Mutating a minibinder against an E2 ubiquitin-conjugating enzyme

The target is a eukaryotic E2 ubiquitin-conjugating enzyme, a protein that carries activated ubiquitin on its way to substrates. The site of interest spans part of a helix and several nearby loops.

Target sequence: MSTSVPQKALSKIATNRLHKELKEWENNPPAGFKHRPTDNLQRWIIEVSGAPGTLYANEQFQLQVDFPEHYPMEAPQVIFIHNPPFHPHVYSNGHICLDILYDSWSPAMTVSSICISILSMLSSSTVKMRPPDNDRYVRNCRNGRSPKDTRWWFHDDKV

Starting minibinder, 65 residues: PLTRPVPRKEAFRMLEGFMASDDETLRDFGREFYDLFAGGEMSLDAVNPYLRVLDKEARRVAAAQ

A model of the two together, with the target as the first chain:
Amino acid sequence: MSTSVPQKALSKIATNRLHKELKEWENNPPAGFKHRPTDNLQRWIIEVSGAPGTLYANEQFQLQVDFPEHYPMEAPQVIFIHNPPFHPHVYSNGHICLDILYDSWSPAMTVSSICISILSMLSSSTVKMRPPDNDRYVRNCRNGRSPKDTRWWFHDDKV
Amino acid sequence: PLTRPVPRKEAFRMLEGFMASDDETLRDFGREFYDLFAGGEMSLDAVNPYLRVLDKEARRVAAAQ
Repeated sequence: MSTSVPQKALSKIATNRLHKELKEWENNPPAGFKHRPTDNLQRWIIEVSGAPGTLYANEQFQLQVDFPEHYPMEAPQVIFIHNPPFHPHVYSNGHICLDILYDSWSPAMTVSSICISILSMLSSSTVKMRPPDNDRYVRNCRNGRSPKDTRWWFHDDKV
Repeated sequence: PLTRPVPRKEAFRMLEGFMASDDETLRDFGREFYDLFAGGEMSLDAVNPYLRVLDKEARRVAAAQ
């Protein structure tokens, strides 16, 4: 479930940065990923192929990446769309509990580095399940909460 | 770490420092926010959060050397 949150138009630097990243993707996309061309630079749709030898081998997923006005000063919004993978850090509405999308974001990161981290997260799992609070979380999102309000609760669940 | 709003004079000093950085990201955004702030297109309140991000990034870059 992708939300249509209004976003401000990209700054000149964000636009230039995304054109550079897009060119790099066209010339040398990260293994296991394919950018689908669109007419909207501010929203990328990326096909993700599950890595061989993992629970997600031979599966494909789609990410939606929405860029804020001053990208890369703020992390983009990244969610799975359509059929999100079953994973302890992926909610049924496609939201992703991954620290680099929030508190650990750095302006040095790129869409490629985000994608590689997400594939690493998927590849490291030994189970296919939703987060324990999935139903509560998704219900709260219908009440207007956003992915940027997601807490880092999985750090507290290290048991 | 910055725990309170940066006053106007210090904001200009910080942005000038970022513009002089060897790091492309710090330099490019230092220039952009300086021009917006000095030109009145971005208020002190609006630019302050980005000063915090840039300052954190500058510390990260310095530590990586």

On the target, the helix contributes K12, I13 and N16 to the site, and the loops contribute S11, H70, P72, M73, D103, S106, P107 and A108. All structures and binding effects here are computed, not measured.

Each mutant is made from the baseline, the best design so far, and compared with it. Mutations always refer to binder residues. The first baseline is the starting design, which cannot be placed reliably on the target, so its contacts are unknown.

Q: E32A/E57N removes an acidic side chain from each of binder helices 2 and 3. In terms of binding, is this mutant an improvement or a regression over the baseline?

A: A predicted regression. The mutant has no dependable pose either, so contacts cannot explain the loss, and neither mutation can be blamed alone.

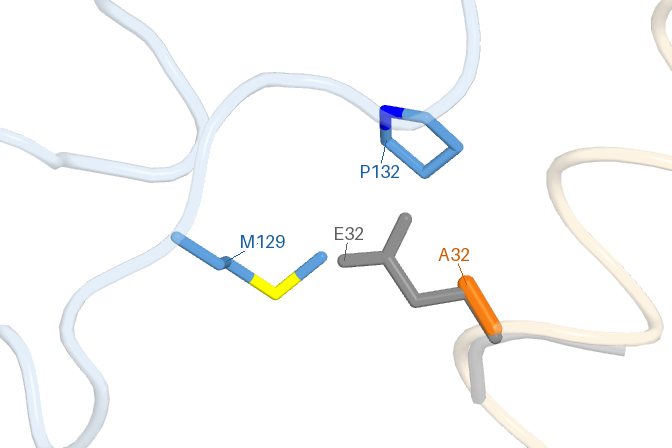
E32A near target M129 and P132, with the old binder laid onto the new pose, the old side chain gray, the new one orange and target residues blue. Throughout, dashed lines are the polar contacts of just the one model drawn; the text counts only contacts that most of the models share.

Q: Consider V53I, which enlarges a branched hydrophobic residue in helix 3 by one carbon. Is it worth making?

A: Not for binding; no change is expected. Binder I53 is modelled against target M73 and P107, a chemically reasonable match, but this brings no advantage and valine stays.

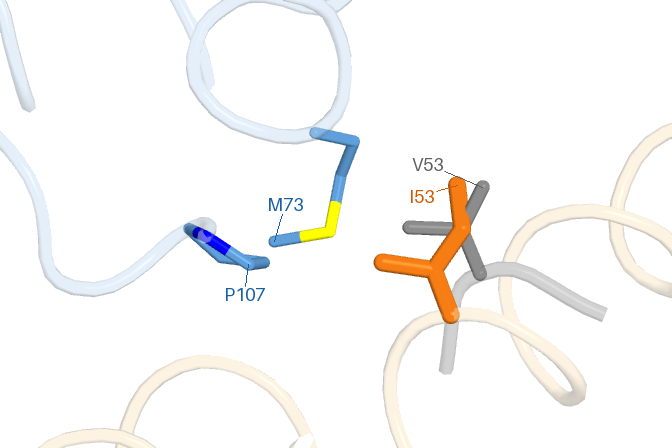
V53I with target M73 and P107.

Q: F29R/E32I trades an aromatic ring for a positive charge and an acid for a hydrophobic group, both in helix 2. If the binder carried this pair, would its binding get stronger?

A: No, it is predicted to weaken instead. The binder's placement remains uncertain, which leaves the cause open.

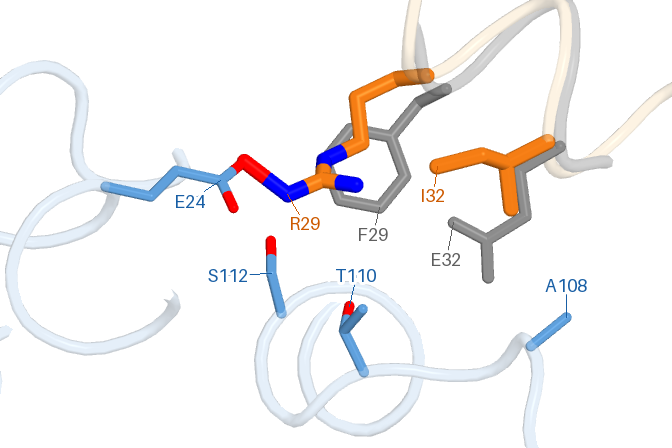
F29R/E32I with target E24, A108, T110 and S112, the old binder overlaid on the new pose.

Q: Can you tell whether E57W, which puts a bulky aromatic in place of a helix 3 glutamate, improves or worsens binding?

A: It worsens predicted binding. There is no trustworthy pose to show why.

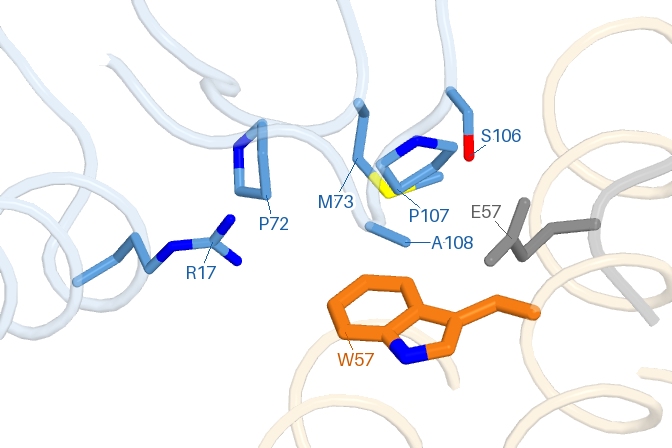
E57W with target R17, P72, M73, S106, P107 and A108.

Q: E57K reverses the charge at the same position. Does it strengthen or weaken the complex?

A: It weakens the modelled complex, again without a settled pose. Since tryptophan and lysine each lose, as does the pair containing asparagine, glutamate itself may offer something useful here.

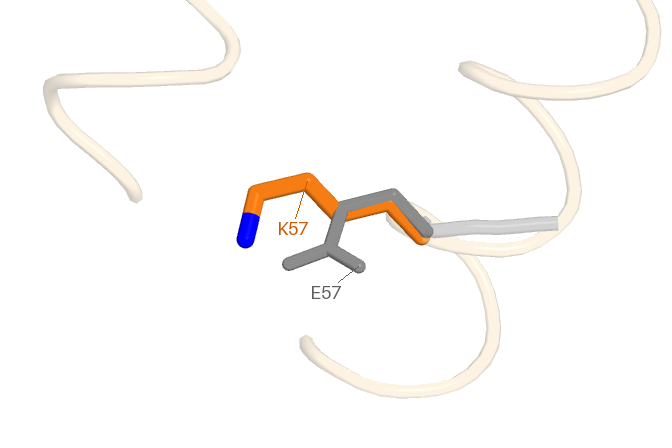
E57K, with the old binder overlaid on the new pose and no target residue near enough to draw.

Q: F29R/V53M combines arginine in helix 2 with a long, flexible methionine in helix 3. Is it an improvement or a regression?

A: A computed regression, with no reliable contacts to inspect. Both mutants containing F29R fare worse, which casts suspicion on arginine, although neither isolates it.

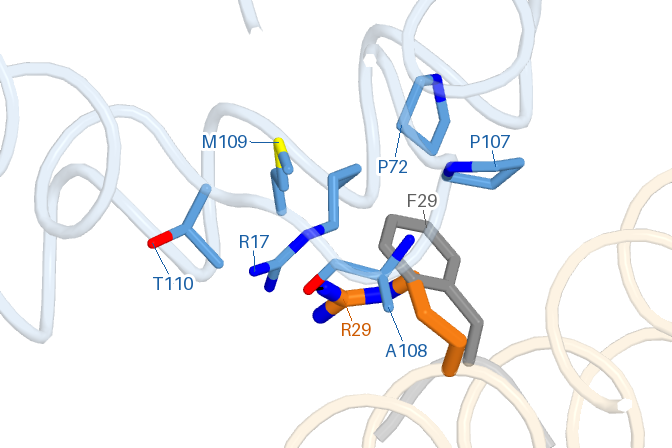
F29R with target R17, P72, P107, A108, M109 and T110, the old binder overlaid on the new pose.

Q: T25V/K56Y removes a hydroxyl in helix 2 and swaps a helix 3 lysine for an aromatic. Is it worth making?

A: Probably not; binding is predicted to fall. The pose is too uncertain to suggest a reason, and the starting design remains the baseline.

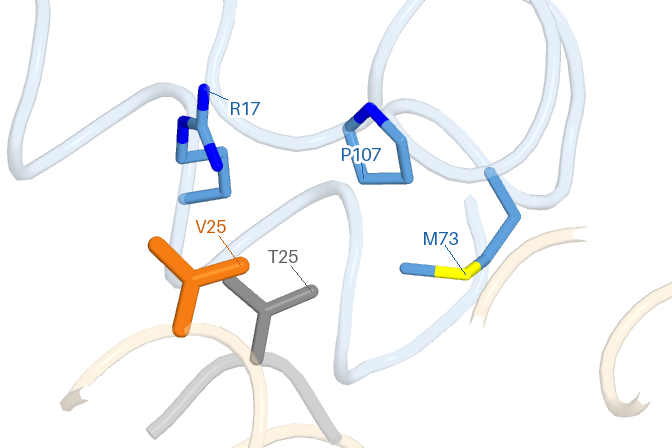
T25V with target R17, M73 and P107.

Q: F29L keeps position 29 hydrophobic but removes its ring. If the binder carried it, would binding get stronger?

A: Yes, stronger binding is predicted, and F29L joins the baseline. The binder now takes a well-defined pose, with its L29 resting against target M73 and P107. Leucine probably fits this nonpolar patch more easily than the larger, rigid ring does.

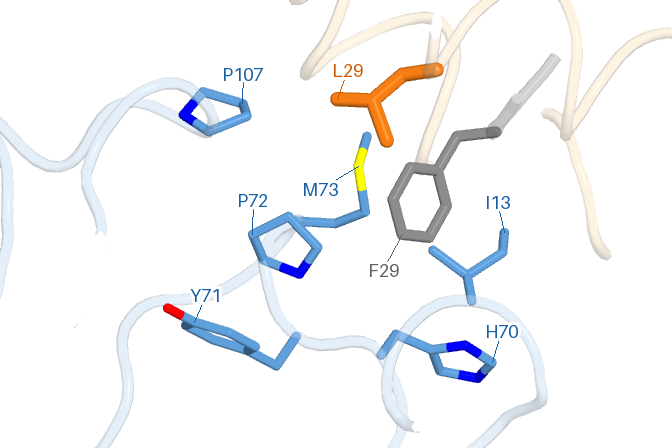
F29L with target I13, H70, Y71, P72, M73 and P107.

Q: One turn along helix 2, binder F33 lies against target I13 and M73. Can you tell whether F33I improves or worsens binding?

A: It greatly improves predicted binding and is carried forward. Binder I33 only grazes those same residues, while binder Y50 gains contact with target I13. The smaller side chain may let the helices settle more favorably, so less contact at one position can accompany a better interface.

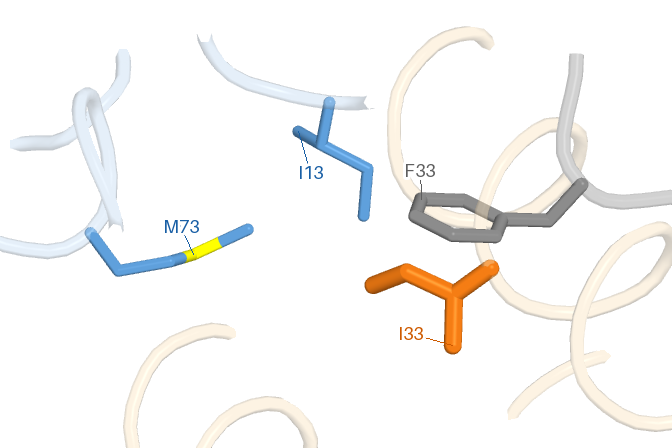
F33I with target I13 and M73.

Q: Binder L29 now sits against target P72 and M73. Does L29P strengthen or weaken the complex?

A: It sharply weakens the modelled complex, and the defined pose is lost. Proline lacks the backbone NH needed for helical hydrogen bonding, so it probably distorts helix 2 as well as removing leucine's packing.

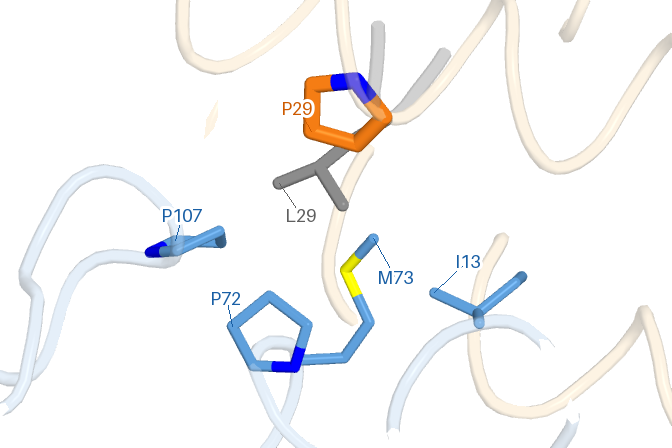
L29P with target I13, P72, M73 and P107.

Q: Binder T25 contacts target P107 and A108, while binder L29 contacts target P72 and M73. Is T25F/L29Q an improvement or a regression?

A: Neither; it is predicted to perform on par, and the baseline stays. Binder F25 keeps threonine's partners, Q29 retains only target M73, and binder I33 and M42 gain packing against target I13. Glutamine may be long enough to stand in partly for leucine, or the other changes may offset a loss.

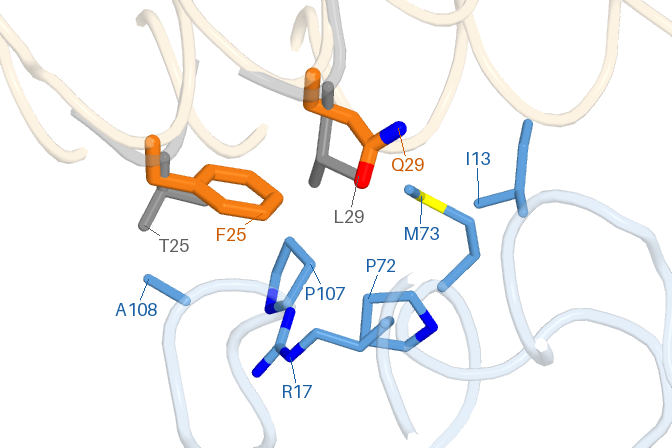
T25F/L29Q with target I13, R17, P72, M73, P107 and A108.

Q: Binder K56, in helix 3, just brushes target D103. Is K56N worth making?

A: Not for binding; no change is expected, and lysine stays. Asparagine makes no lasting target contact. Despite the opposite charges, the glancing encounter between lysine and aspartate probably contributes little.

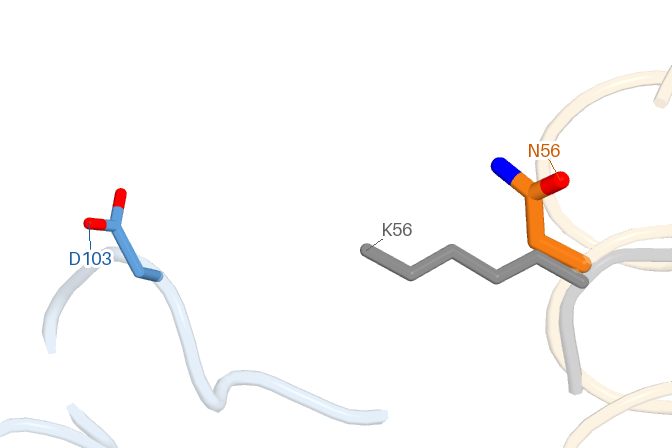
K56N with target D103.

Q: Binder R52, also in helix 3, has no consistent partner on the target. Would R52F make binding stronger?

A: No, predicted binding stays about the same, and the mutation is not kept. Phenylalanine finds no steady partner either, and a hydrophobic group is unlikely to help without a surface to cover.

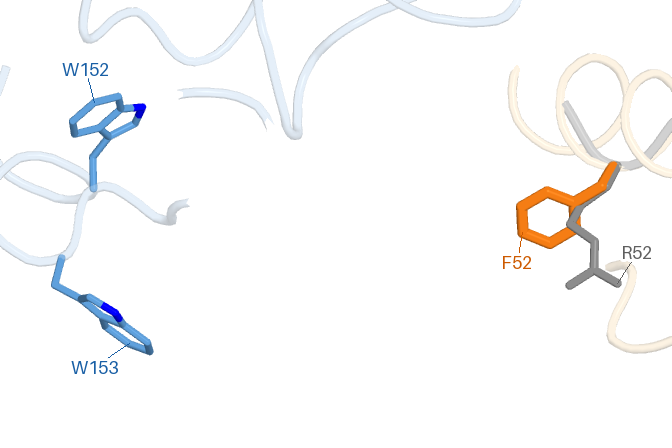
R52F with target W152 and W153.

Q: In helix 3, binder V53 touches target M73 and P107, and binder L54 touches target M73. Can you tell whether V53I/L54M improves or worsens binding?

A: Neither; it looks neutral in the prediction, so the baseline holds. Both new side chains meet target M73, although position 53 loses target P107. This part of the interface appears to tolerate modest hydrophobic swaps.

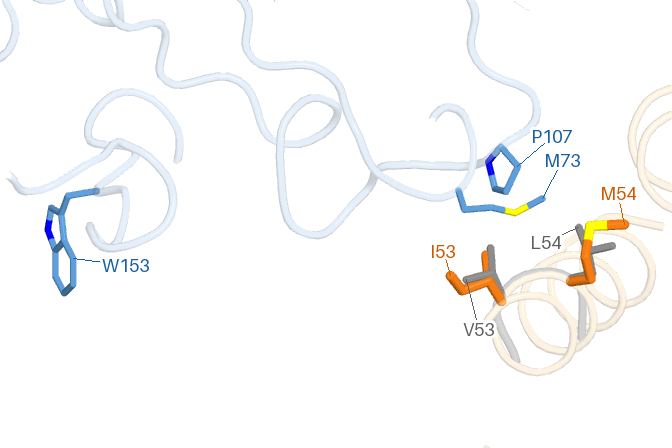
V53I/L54M with target M73, P107 and W153.

Q: Binder L29 rests on target P72 and M73, and binder P49, in helix 3, on target F154. Does L29S/P49A strengthen or weaken the complex?

A: It weakens the modelled complex severely. Binder S29 scarcely reaches target M73, and binder A49 has no stable contact. Small, polar serine probably leaves the nonpolar patch poorly covered, though P49A may share the cost.

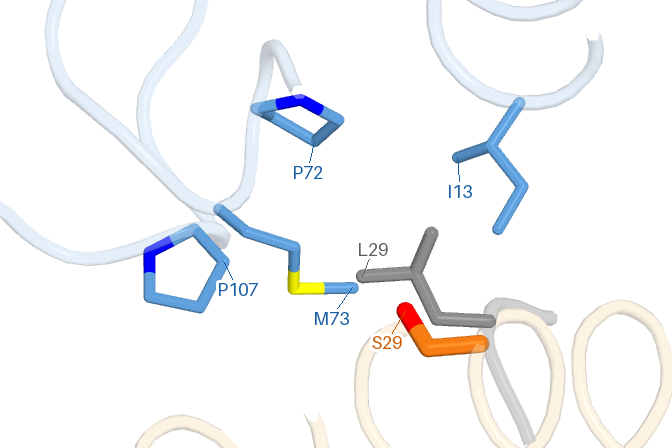
L29S with target I13, P72, M73 and P107.

Q: In helix 2, binder T25 lies against target P107 and A108, while binder G39 has no regular target contact. Is T25F/G39S an improvement or a regression?

A: A large predicted regression. Binder F25 keeps the same partners and S39 finds none, but packing shifts elsewhere. Binder I33 and M42 gain target I13, while binder L29, E32 and L54 lose their packing with target P72, I13 and M73, respectively. Because T25F also appears in a neutral mutant, one possibility is that position 39 needs glycine's backbone freedom, but neither mutation is tested alone.

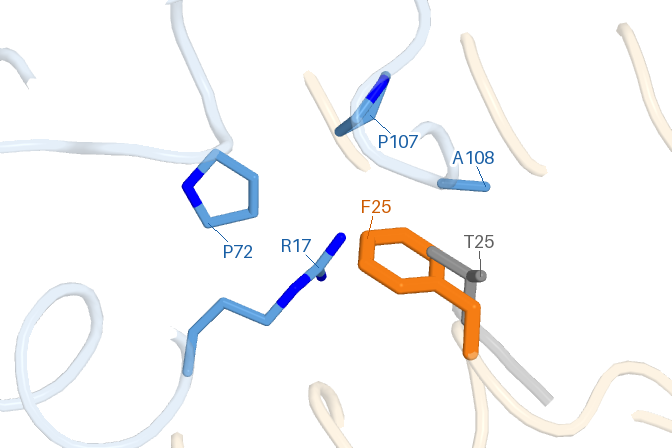
T25F with target R17, P72, P107 and A108.

Q: Binder E32 leans on target I13 and hydrogen-bonds to target N16, while binder A46, in helix 3, has no steady partner. Is E32Q/A46L worth making?

A: Probably, yes. A gain in binding is predicted, and both mutations enter the baseline. Binder Q32 preserves the packing and hydrogen bond without the charge, and binder L46 lightly touches target H70. A neutral amide may be easier to bury beside isoleucine, and leucine may add some packing, but their contributions cannot be separated.

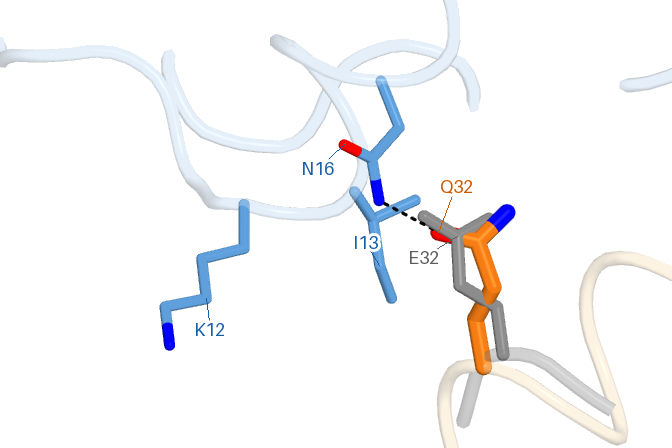
E32Q with target K12, I13 and N16.

Q: Binder L29 now nestles against target P72, M73 and P107. Does L29V strengthen or weaken the complex?

A: It weakens the predicted complex, so leucine stays. Binder V29 keeps target M73 but loses both prolines, while binder P49 regains target F154. Valine is hydrophobic but probably too short to span the patch, and it is less favorable in a helix.

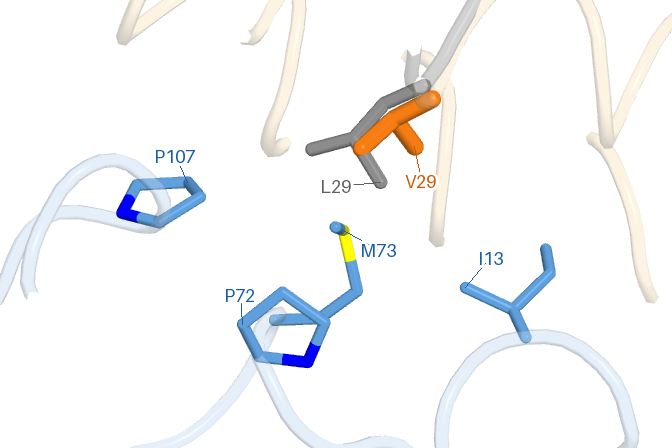
L29V with target I13, P72, M73 and P107.

The best design overall is F29L/E32Q/F33I/A46L. It has a confidently modelled interface and is predicted to bind far better than the starting design.

Final sequence: PLTRPVPRKEAFRMLEGFMASDDETLRDLGRQIYDLFAGGEMSLDLVNPYLRVLDKEARRVAAAQ

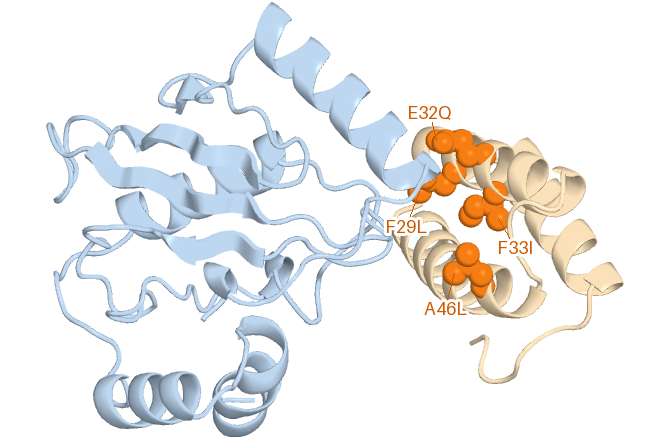
The whole final complex, with the target pale blue, the binder pale orange and the side chains that differ from the start as orange spheres.

The predictions favor a binder that covers target I13, P72, M73 and P107 mainly with medium-sized hydrophobic side chains. Leucine suits binder position 29, where it spans the target's methionine and both prolines. Isoleucine is preferred to phenylalanine at position 33, even though it touches the target less. Binder L36 covers target I13, binder V53 and L54 gather around target M73, and binder T25 meets target P107 and A108. Binder Y50 lies against target I13, H70 and M73 and hydrogen-bonds to the histidine.

Around this patch, the favored design has polar partners: binder Q32 hydrogen-bonds to target N16, binder E41 forms a salt bridge with target K12, and binder E57 hydrogen-bonds to target S106 while resting on target P107. Binder Q32 and L46 are supported only as a pair, and the roles of L36, E41 and Y50 rest on modelled contacts alone.

The predictions argue against proline, phenylalanine or a short side chain at binder position 29, and less directly against arginine there. They also favor keeping glutamate at 57 and avoiding the T25F/G39S combination, while the swaps tried at 52, 53, 54 and 56 offer no expected gain.